User: A helical arginine in the Providencia head-tail connector protein meets both a glutamate and a phenylalanine of an antibody Fv. How should I read variants of this antibody?

Target: MLSLELIKQQLRLEIDYVGEDDLLMLYSAAALRLIESHTRRVLVQESEANIDPELNLVFSGDVRLAALLIIGHWYANRESVVVGASGTQLPLGFDALLQPYVRYGI

Starting Fv: VH: QVQLVQSGAEVKKPGASVKVSCKAFGYTFTDHILHWVRQAPGQGLEWVGWINPDIDVANYAQKFQGRVTMTRDTSISTAYMELSRLRSDDTAVYYCAREEEIEILIFTLAYWGQGTMVTVSS VL: DIQMTQSPSSVSASVGDRVTIACRASQSSKYFLNWYQQRPGKAPQLLIYAASKLQSGVPSRFSGSGSGTDFTLTINSLQPEDFATYYCQQYAGSRYTFGGGTKLEIK

Modelled complex:
């Protein structure tokens, strides 16, 4: 869903720098899982057939920005707390970007 | 100790539906995603989908979209997979498996049910 | 979206042999790459996670390696209990994909 190219642009890394590709992919996967947990919806591409407007969340716009925001946050803090502190704190814009998409009433 | 106990074998005719259950023991049911994986006789493993029992949301492999429904009943710690419009090539052992976060942000399928044989024949 | 190719589809070997099984993913997947062992009539069992880390209780004759898109499972000095089918597996965006499997048979 997120390309490494777009992630590297967000982080101001050169596109041909591959030394952290595995780490960036891990952060990308974690960001998607966090968005699904936060919104209580399953992420889908716009191209997916049979999109359920209540249970699915299309990965575009503000949702993509929220993913890039949290990846940037984790990357900036990677040296100090890869395991501990980065998992407990969310950047302020993350909630605001996702609030319109949160599914309630289960 | 973690245990997943599945419902018994089923024999169905083409066009029918089957609902397989997976009862969880030894852990907080809503803390872990449950996956369904099937294996046709003599074939490899094929991922069907998962359910997050905490938020009651499921995600299905594209091949099964529109034919599979995954649900759960948290009061009895049980997950269900229902497959409709059965065909002979749906004959398989169906497993439930608990997702484990074995290290922070690293996930595996460490605990599996015993499997449920579903046979589709006329 | 993740495609996985696993090779060979089967291999015949003797007790004491060294066997290598390959798995290729369509994108970088080191942290998402797991290996499972399945004995006939049994559910799969986790063997290796994150490409190279052994699950608790797995004998040290098993090892995994690789990064990027290319991964291998190596079994040093095969034992009778190692004759089984082996699957690589990965996940992306909470969607899982298994390799086609490698059946390891006694020669």
């Amino acid at each position: 869903m997120l390309s490494l190219e777009l992630i590297k642009q967000q982080l101001r890394l050169e596109i041909d720098y591959v030394g952290e590709d595995d780490l960036l992919m891990l952060y990308s996967a974690a960001a998607l899982r966090l968005i699904e947990s936060h919104t209580r919806r399953v992420l889908v591409q716009e191209s997916e057939a049979n999109i359920d407007p209540e249970l699915n969340l299309v990965f575009s716009g503000d949702v993509r920005l929220a993913a890039l925001l949290i990846i940037g946050h984790w990357y900036a803090n990677r040296e100090s707390v890869v395991v501990g502190a980065s998992g407990t704190q969310l950047p302020l814009g993350f909630d605001a970007l996702l609030q319109p998409y949160v599914r309630y009433g289960i | 100790q973690v245990q997943l106990v599945q419902s018994g074998a089923e024999v169905k005719k083409p066009g029918a539906s089957v609902k397989v259950s997976c009862k969880a023991f030894g852990y907080t049911f809503t803390d872990h995603i449950l996956h369904w994986v099937r294996q046709a006789p003599g074939q490899g493993l094929e991922w069907v989908g998962w359910i997050n029992p905490d938020i009651d949301v499921a995600n299905y492999a594209q091949k099964f979209q529109g034919r599979v429904t995954m649900t759960r009943d948290t009061s009895i710690s049980t997950a269900y997979m229902e497959l409709s419009r059965l065909r002979s090539d749906d004959t398989a052992v169906y497993y439930c498996a608990r997702e484990e976060e074995i290290e922070i942000l690293i996930f595996t399928l460490a605990y599996w049910g015993q499997g449920t044989m579903v046979t589709v024949s006329s | 979206d993740i495609q996985m190719t696993q090779s060979p589809s089967s291999v015949s070997a003797s007790v004491g042999d060294r066997v290598t099984i390959a798995c290729r993913a369509s994108q970088s997947s080191k942290y998402f790459l797991n290996w499972y062992q399945q004995r006939p009539g049994k559910a799969p069992q986790l063997l290796i996670y994150a490409a190279s880390k052994l699950q608790s209780g797995v004998p040290s004759r098993f090892s995994g390696s690789g990064s990027g898109t290319d991964f291998t499972l190596t079994i040093n000095s095969l034992q009778p209990e190692d004759f089984a089918t082996y699957y690589c597996q990965q996940y992306a965006g909470s969607r899982y994909t298994f390799g086609g499997g490698t059946k390891l048979e006694i020669k």

Expert: Every structure and binding effect here is computed rather than measured. Each variant is compared with the incumbent, the best design so far, and numbering is sequential along each chain.

User: Is heavy-chain I55E with F107Q bad news for binding?

Expert: Yes, predicted binding is weaker. Heavy-chain Ile55 rests against target Arg40, with a backbone hydrogen bond to target Arg103, while heavy-chain Phe107 covers the helical arginine, Arg33. Polar replacements may spoil that packing, but the variant has no reliable pose.

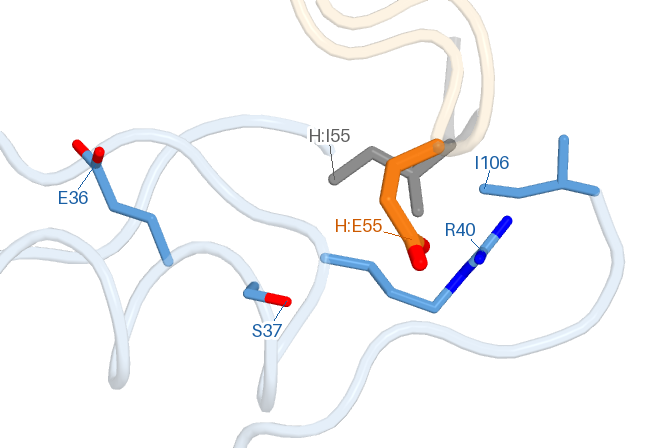
Heavy-chain I55E is overlaid on the earlier pose, with the old side chain gray, the new one orange, and target Glu36, Ser37 and Arg40 blue. Here and below, any dashes link polar atoms that lie close in one sampled model; a bond that most other predictions lack is treated as absent in the text.

User: Is binding preserved, improved or reduced following heavy-chain I55R with light-chain Y31L?

Expert: Reduced, in the prediction, and the placement is uncertain. The new arginine may repel target Arg40, while leucine removes a ring lying against target Asp22 and Leu26. Either could matter.

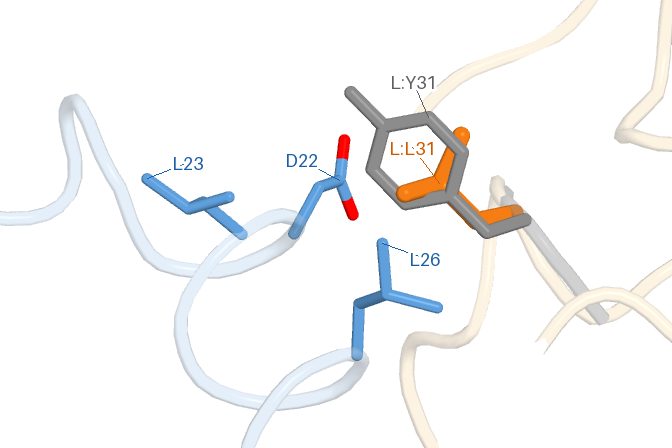
Light-chain Y31L is overlaid on the earlier pose near target Asp22, Leu23 and Leu26.

User: Tag the heavy-chain I104E variant: better, worse or tie.

Expert: Better, as modelled, so it becomes the incumbent. Isoleucine touches target Val83; glutamate keeps that contact and reaches target Gly84. Its charged tip may suit a partly exposed position.

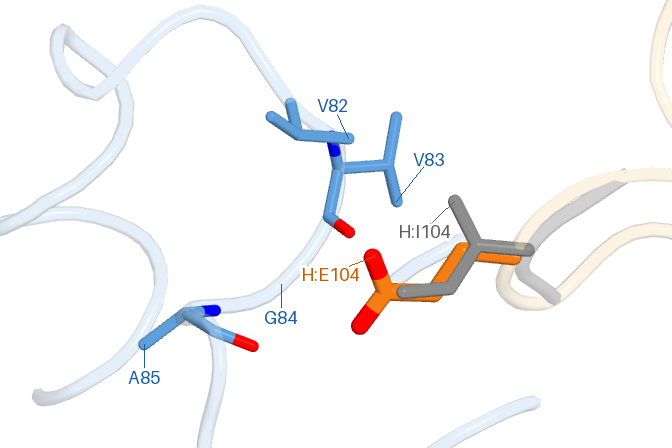
Heavy-chain I104E appears with target Val83 and Gly84.

User: Does heavy-chain V57P with E104R loosen the hold on the target?

Expert: Yes, the predicted hold is far weaker. Heavy-chain Val57 normally meets target Val42. Proline could distort its loop, and arginine reverses the charge beside target Val83, but no dependable pose shows the cause.

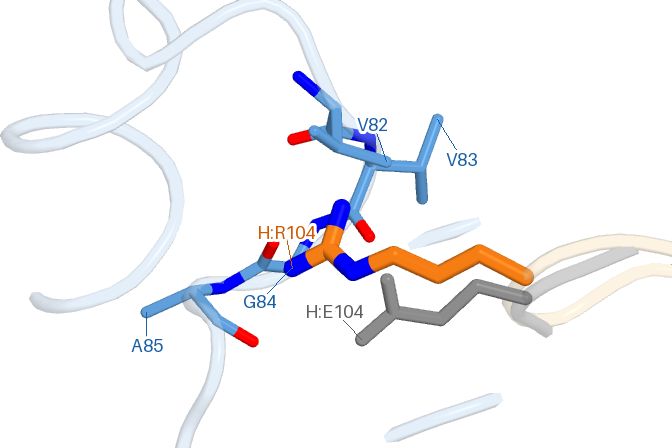
Heavy-chain E104R is overlaid on the earlier pose near target Val83 and Gly84.

User: Would you expect heavy-chain D54W with L105K to help engagement?

Expert: No, it is expected to hinder it greatly. Heavy-chain Leu105 sits against target Leu26, Ala30 and Val83, a greasy patch probably unsuited to lysine. Tryptophan adds bulk where aspartate only grazes target Arg40. The new contacts are unresolved.

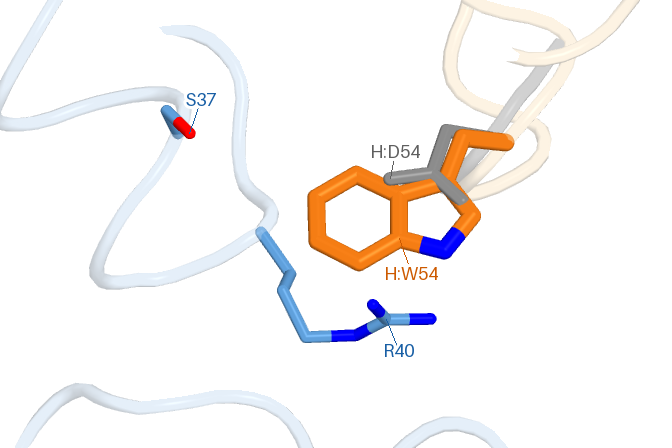
Heavy-chain D54W is overlaid on the earlier pose near target Ser37 and Arg40.

User: With heavy-chain Glu104 in place, is heavy-chain I55R plus light-chain Y31L bad news?

Expert: Yes, predicted binding falls far below the incumbent's, again without a trustworthy pose. The glutamate apparently cannot offset changing the side chains that face target Arg40, Asp22 and Leu26.

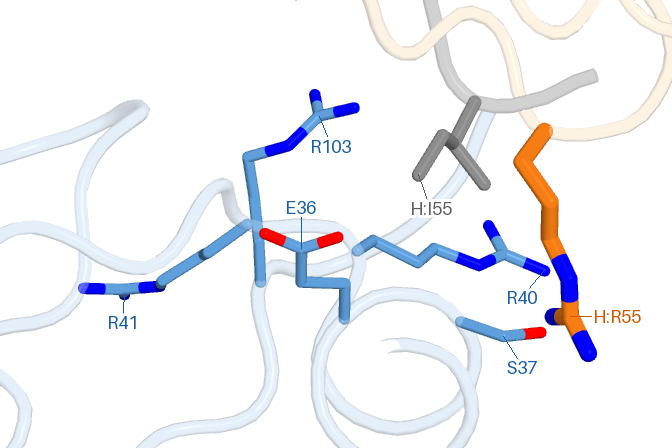
Heavy-chain I55R appears with target Arg40, Arg41 and Arg103.

User: Does heavy-chain W50M preserve, improve or reduce binding?

Expert: Predicted binding is preserved, and the incumbent stays. Tryptophan only brushes target Glu36 and Val42, and methionine makes no lasting contact, suggesting a minor position. Elsewhere, light-chain Gly93 gains a backbone hydrogen bond to target Arg33, while heavy-chain Leu105 leaves target Val83.

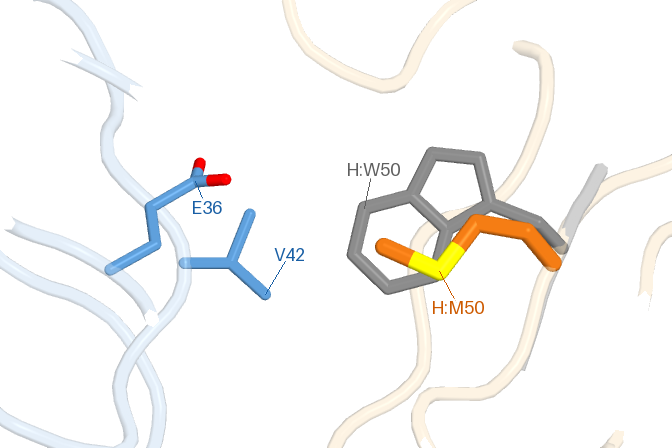
Heavy-chain W50M appears with target Glu36 and Val42.

User: Is heavy-chain I55M better, worse or a tie?

Expert: A computed tie, so it is not kept. Methionine retains isoleucine's contacts and adds target Arg41. Heavy-chain Asp54 gains a salt bridge to target Arg40, and heavy-chain Val57 meets target Leu55, yet these extra contacts bring no clear benefit.

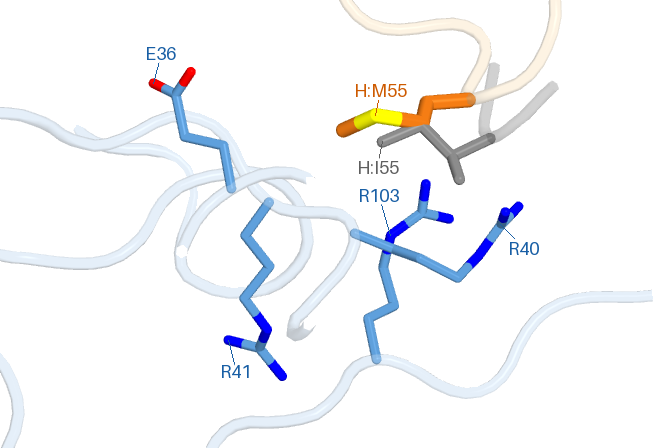
Heavy-chain I55M appears with target Arg40, Arg41 and Arg103.

User: Does light-chain Y31W weaken the hold?

Expert: Yes, the modelled hold is reduced. Tyrosine lies against target Asp22 and Leu26, whereas the tryptophan variant cannot be placed reliably. Being aromatic seems insufficient here; tyrosine's size or hydroxyl may matter.

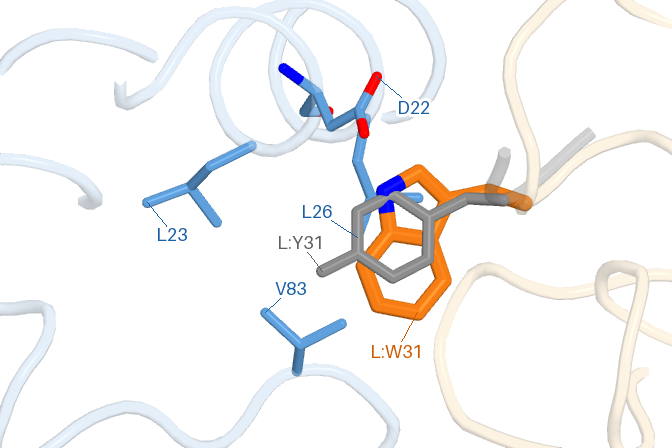
Light-chain Y31W appears with target Asp22, Leu23 and Leu26.

User: Should heavy-chain I55R with light-chain F32L help engagement?

Expert: No, it is predicted to hinder it severely, leaving no credible pose. Light-chain Phe32 covers target Met25, Leu26 and Ala29, and leucine is smaller but still hydrophobic. Repulsion between the new arginine and target Arg40 is plausible, though not isolated.

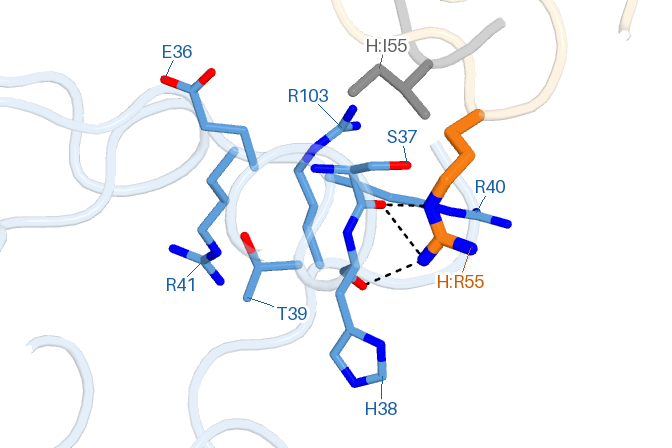
Heavy-chain I55R appears with target Glu36, Arg40 and Arg103.

User: Is heavy-chain I55T with F107A bad news?

Expert: Yes, computed binding is weaker. Alanine removes the ring against target Arg33, and threonine puts a hydroxyl where isoleucine meets target Arg40. Lost nonpolar packing could explain it, although the pose is uncertain.

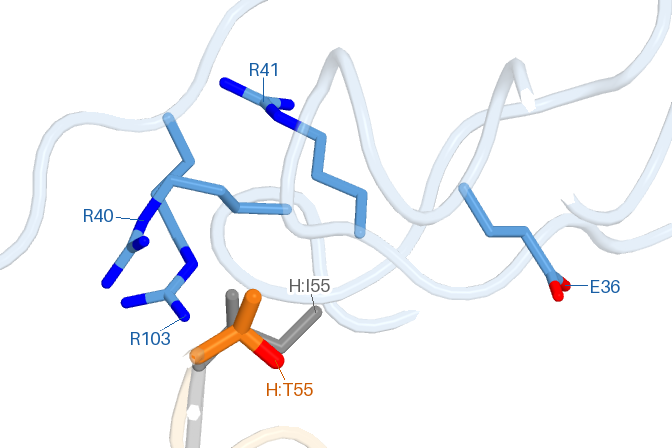
Heavy-chain I55T appears with target Arg40, Arg41 and Arg103.

User: Is binding preserved, improved or reduced following heavy-chain I55A?

Expert: Improved, by prediction, making this the incumbent. Alanine keeps both the packing against target Arg40 and the backbone bond to target Arg103. Heavy-chain Asp54 gains a backbone hydrogen bond and a salt bridge to target Arg40, perhaps because its smaller neighbour lets the loop settle closer.

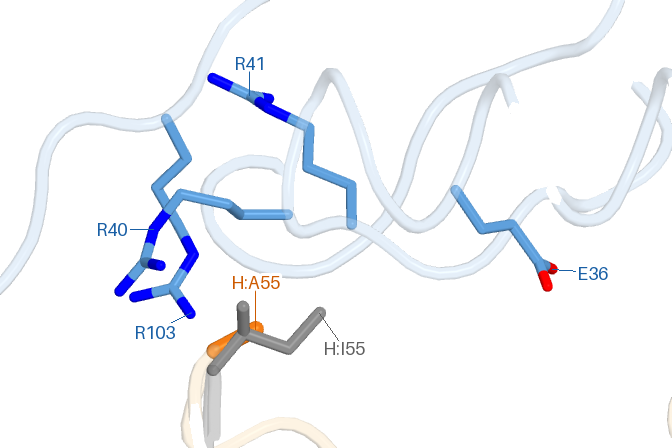
Heavy-chain I55A appears with target Arg40 and Arg103.

User: Tag heavy-chain I33Y with light-chain A92Y: better, worse or tie.

Expert: Better in the prediction, and both carry forward. Heavy-chain Tyr33 leans on target Arg33, which isoleucine scarcely reaches. Where alanine has no stable contact, light-chain Tyr92 meets target Met25, Ala29 and Leu32 and hydrogen-bonds to target Ser28. Both rings plausibly fill empty space, so neither takes sole credit. Light-chain Lys30 also gains a backbone bond to target Asp22, while heavy-chain Glu104 leaves target Gly84.

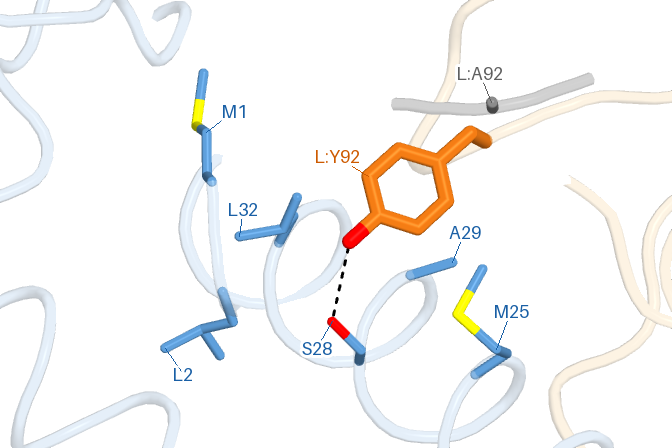
Light-chain A92Y appears with target Met25, Ser28, Ala29 and Leu32.

User: Does light-chain S94V reduce the hold?

Expert: Yes, the predicted hold drops sharply. Serine hydrogen-bonds to target Glu36, while valine has no hydroxyl and hardly reaches it. That lost bond is the likely cause, though the heavy chain also rearranges, gaining some hydrogen bonds while losing contacts that include its salt bridge to target Arg40.

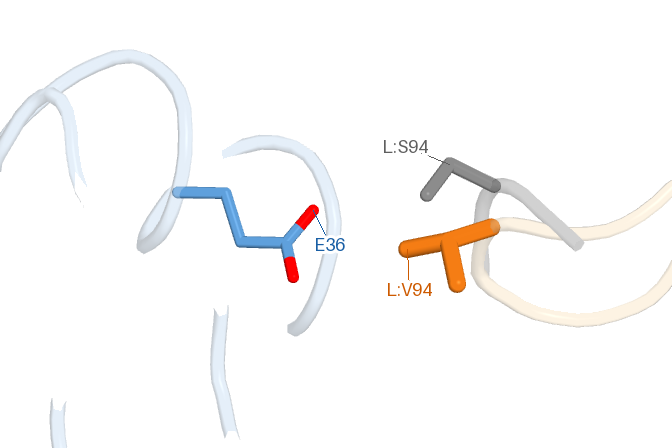
Light-chain S94V appears with target Glu36.

User: Would you expect heavy-chain A55N to help?

Expert: No, it is expected to hinder engagement. Asparagine still touches target Arg40 but loses the backbone bond to target Arg103. Heavy-chain Asp54 loses both bonds to target Arg40, although heavy-chain Val57 now reaches that residue. A larger, polar side chain may unseat the loop.

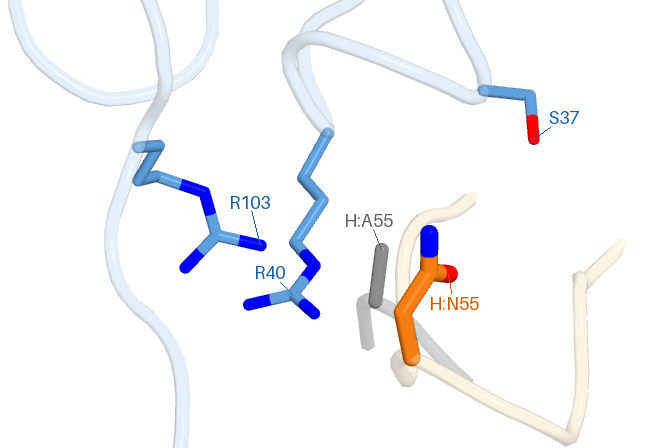
Heavy-chain A55N appears with target Ser37, Arg40 and Arg103.

User: Is heavy-chain E104L with light-chain Y31I bad news?

Expert: Yes, modelled binding is far weaker. Leucine settles against target Val83, which glutamate now only skims, but isoleucine misses tyrosine's contact with target Leu23. Heavy-chain Asp54 also loses its bonds to target Arg40, and heavy-chain Leu105 leaves target Trp74. Neither mutation can be singled out.

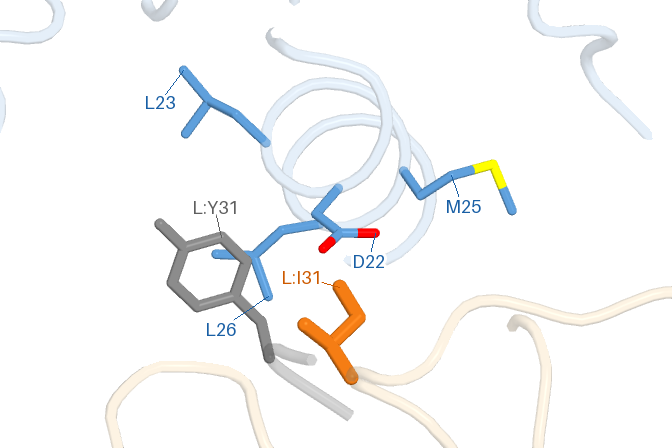
Light-chain Y31I appears with target Asp22, Leu23 and Leu26.

User: Does heavy-chain V57I with light-chain F32L preserve, improve or reduce binding?

Expert: Predicted binding improves, and both are kept. Heavy-chain Ile57 lies against target Arg40, Arg41 and Val42, whereas valine touches target Leu55. Light-chain Leu32 keeps phenylalanine's partners, and light-chain Tyr92 adds packing against target Ser28. Better fit may outweigh the loss of heavy-chain Asp54's salt bridge, but each mutation's share is unknown.

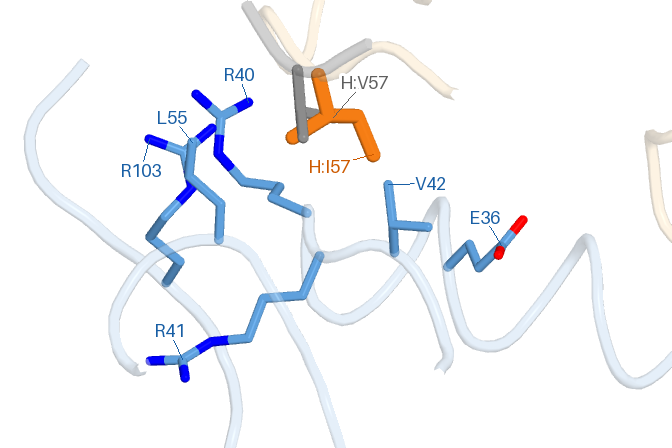
Heavy-chain V57I appears with target Arg40, Arg41, Val42 and Leu55.

User: Which design is best overall?

Expert: This incumbent, with a confidently modelled interface and far better predicted binding than the start. It carries heavy-chain I33Y, I55A, V57I and I104E, plus light-chain F32L and A92Y.

Final Fv: VH: QVQLVQSGAEVKKPGASVKVSCKAFGYTFTDHYLHWVRQAPGQGLEWVGWINPDADIANYAQKFQGRVTMTRDTSISTAYMELSRLRSDDTAVYYCAREEEIEELIFTLAYWGQGTMVTVSS VL: DIQMTQSPSSVSASVGDRVTIACRASQSSKYLLNWYQQRPGKAPQLLIYAASKLQSGVPSRFSGSGSGTDFTLTINSLQPEDFATYYCQQYYGSRYTFGGGTKLEIK

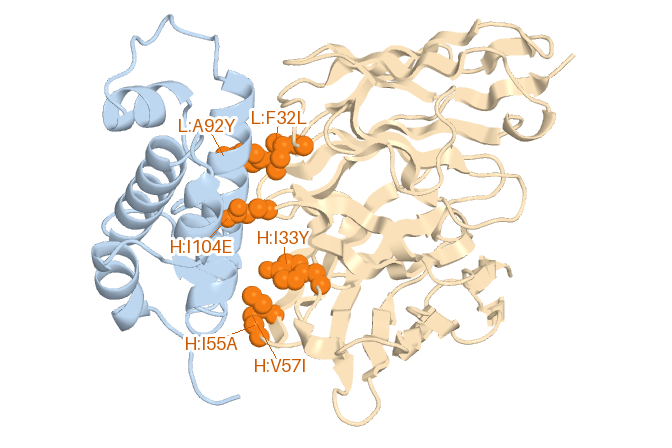
The final complex shows the target pale blue, the binder pale orange, and side chains that differ from the start as orange spheres.

User: What does this target want from a binder?

Expert: The predictions favor surrounding target Arg33 with rings and an acid: heavy-chain Tyr33, Phe107 and Glu99. The target's hydrophobic helix face, from Leu23 to Leu32, suits light-chain Tyr31, Leu32 and Tyr92 and heavy-chain Leu105. Near target Arg40, they favor nonpolar packing from heavy-chain Ala55 and Ile57, with backbone hydrogen bonds intact.

Single mutations give the clearest support to small Ala55 and acidic Glu104 in the heavy chain, and to light-chain Tyr31 and Ser94, whose hydroxyl pairs with target Glu36. The predictions argue against removing that hydroxyl, enlarging light-chain Tyr31 or putting asparagine at heavy-chain position 55. Less certainly, since the evidence comes from paired mutations, they also disfavor charge at heavy-chain positions 55 and 105 and losing the ring of heavy-chain Phe107.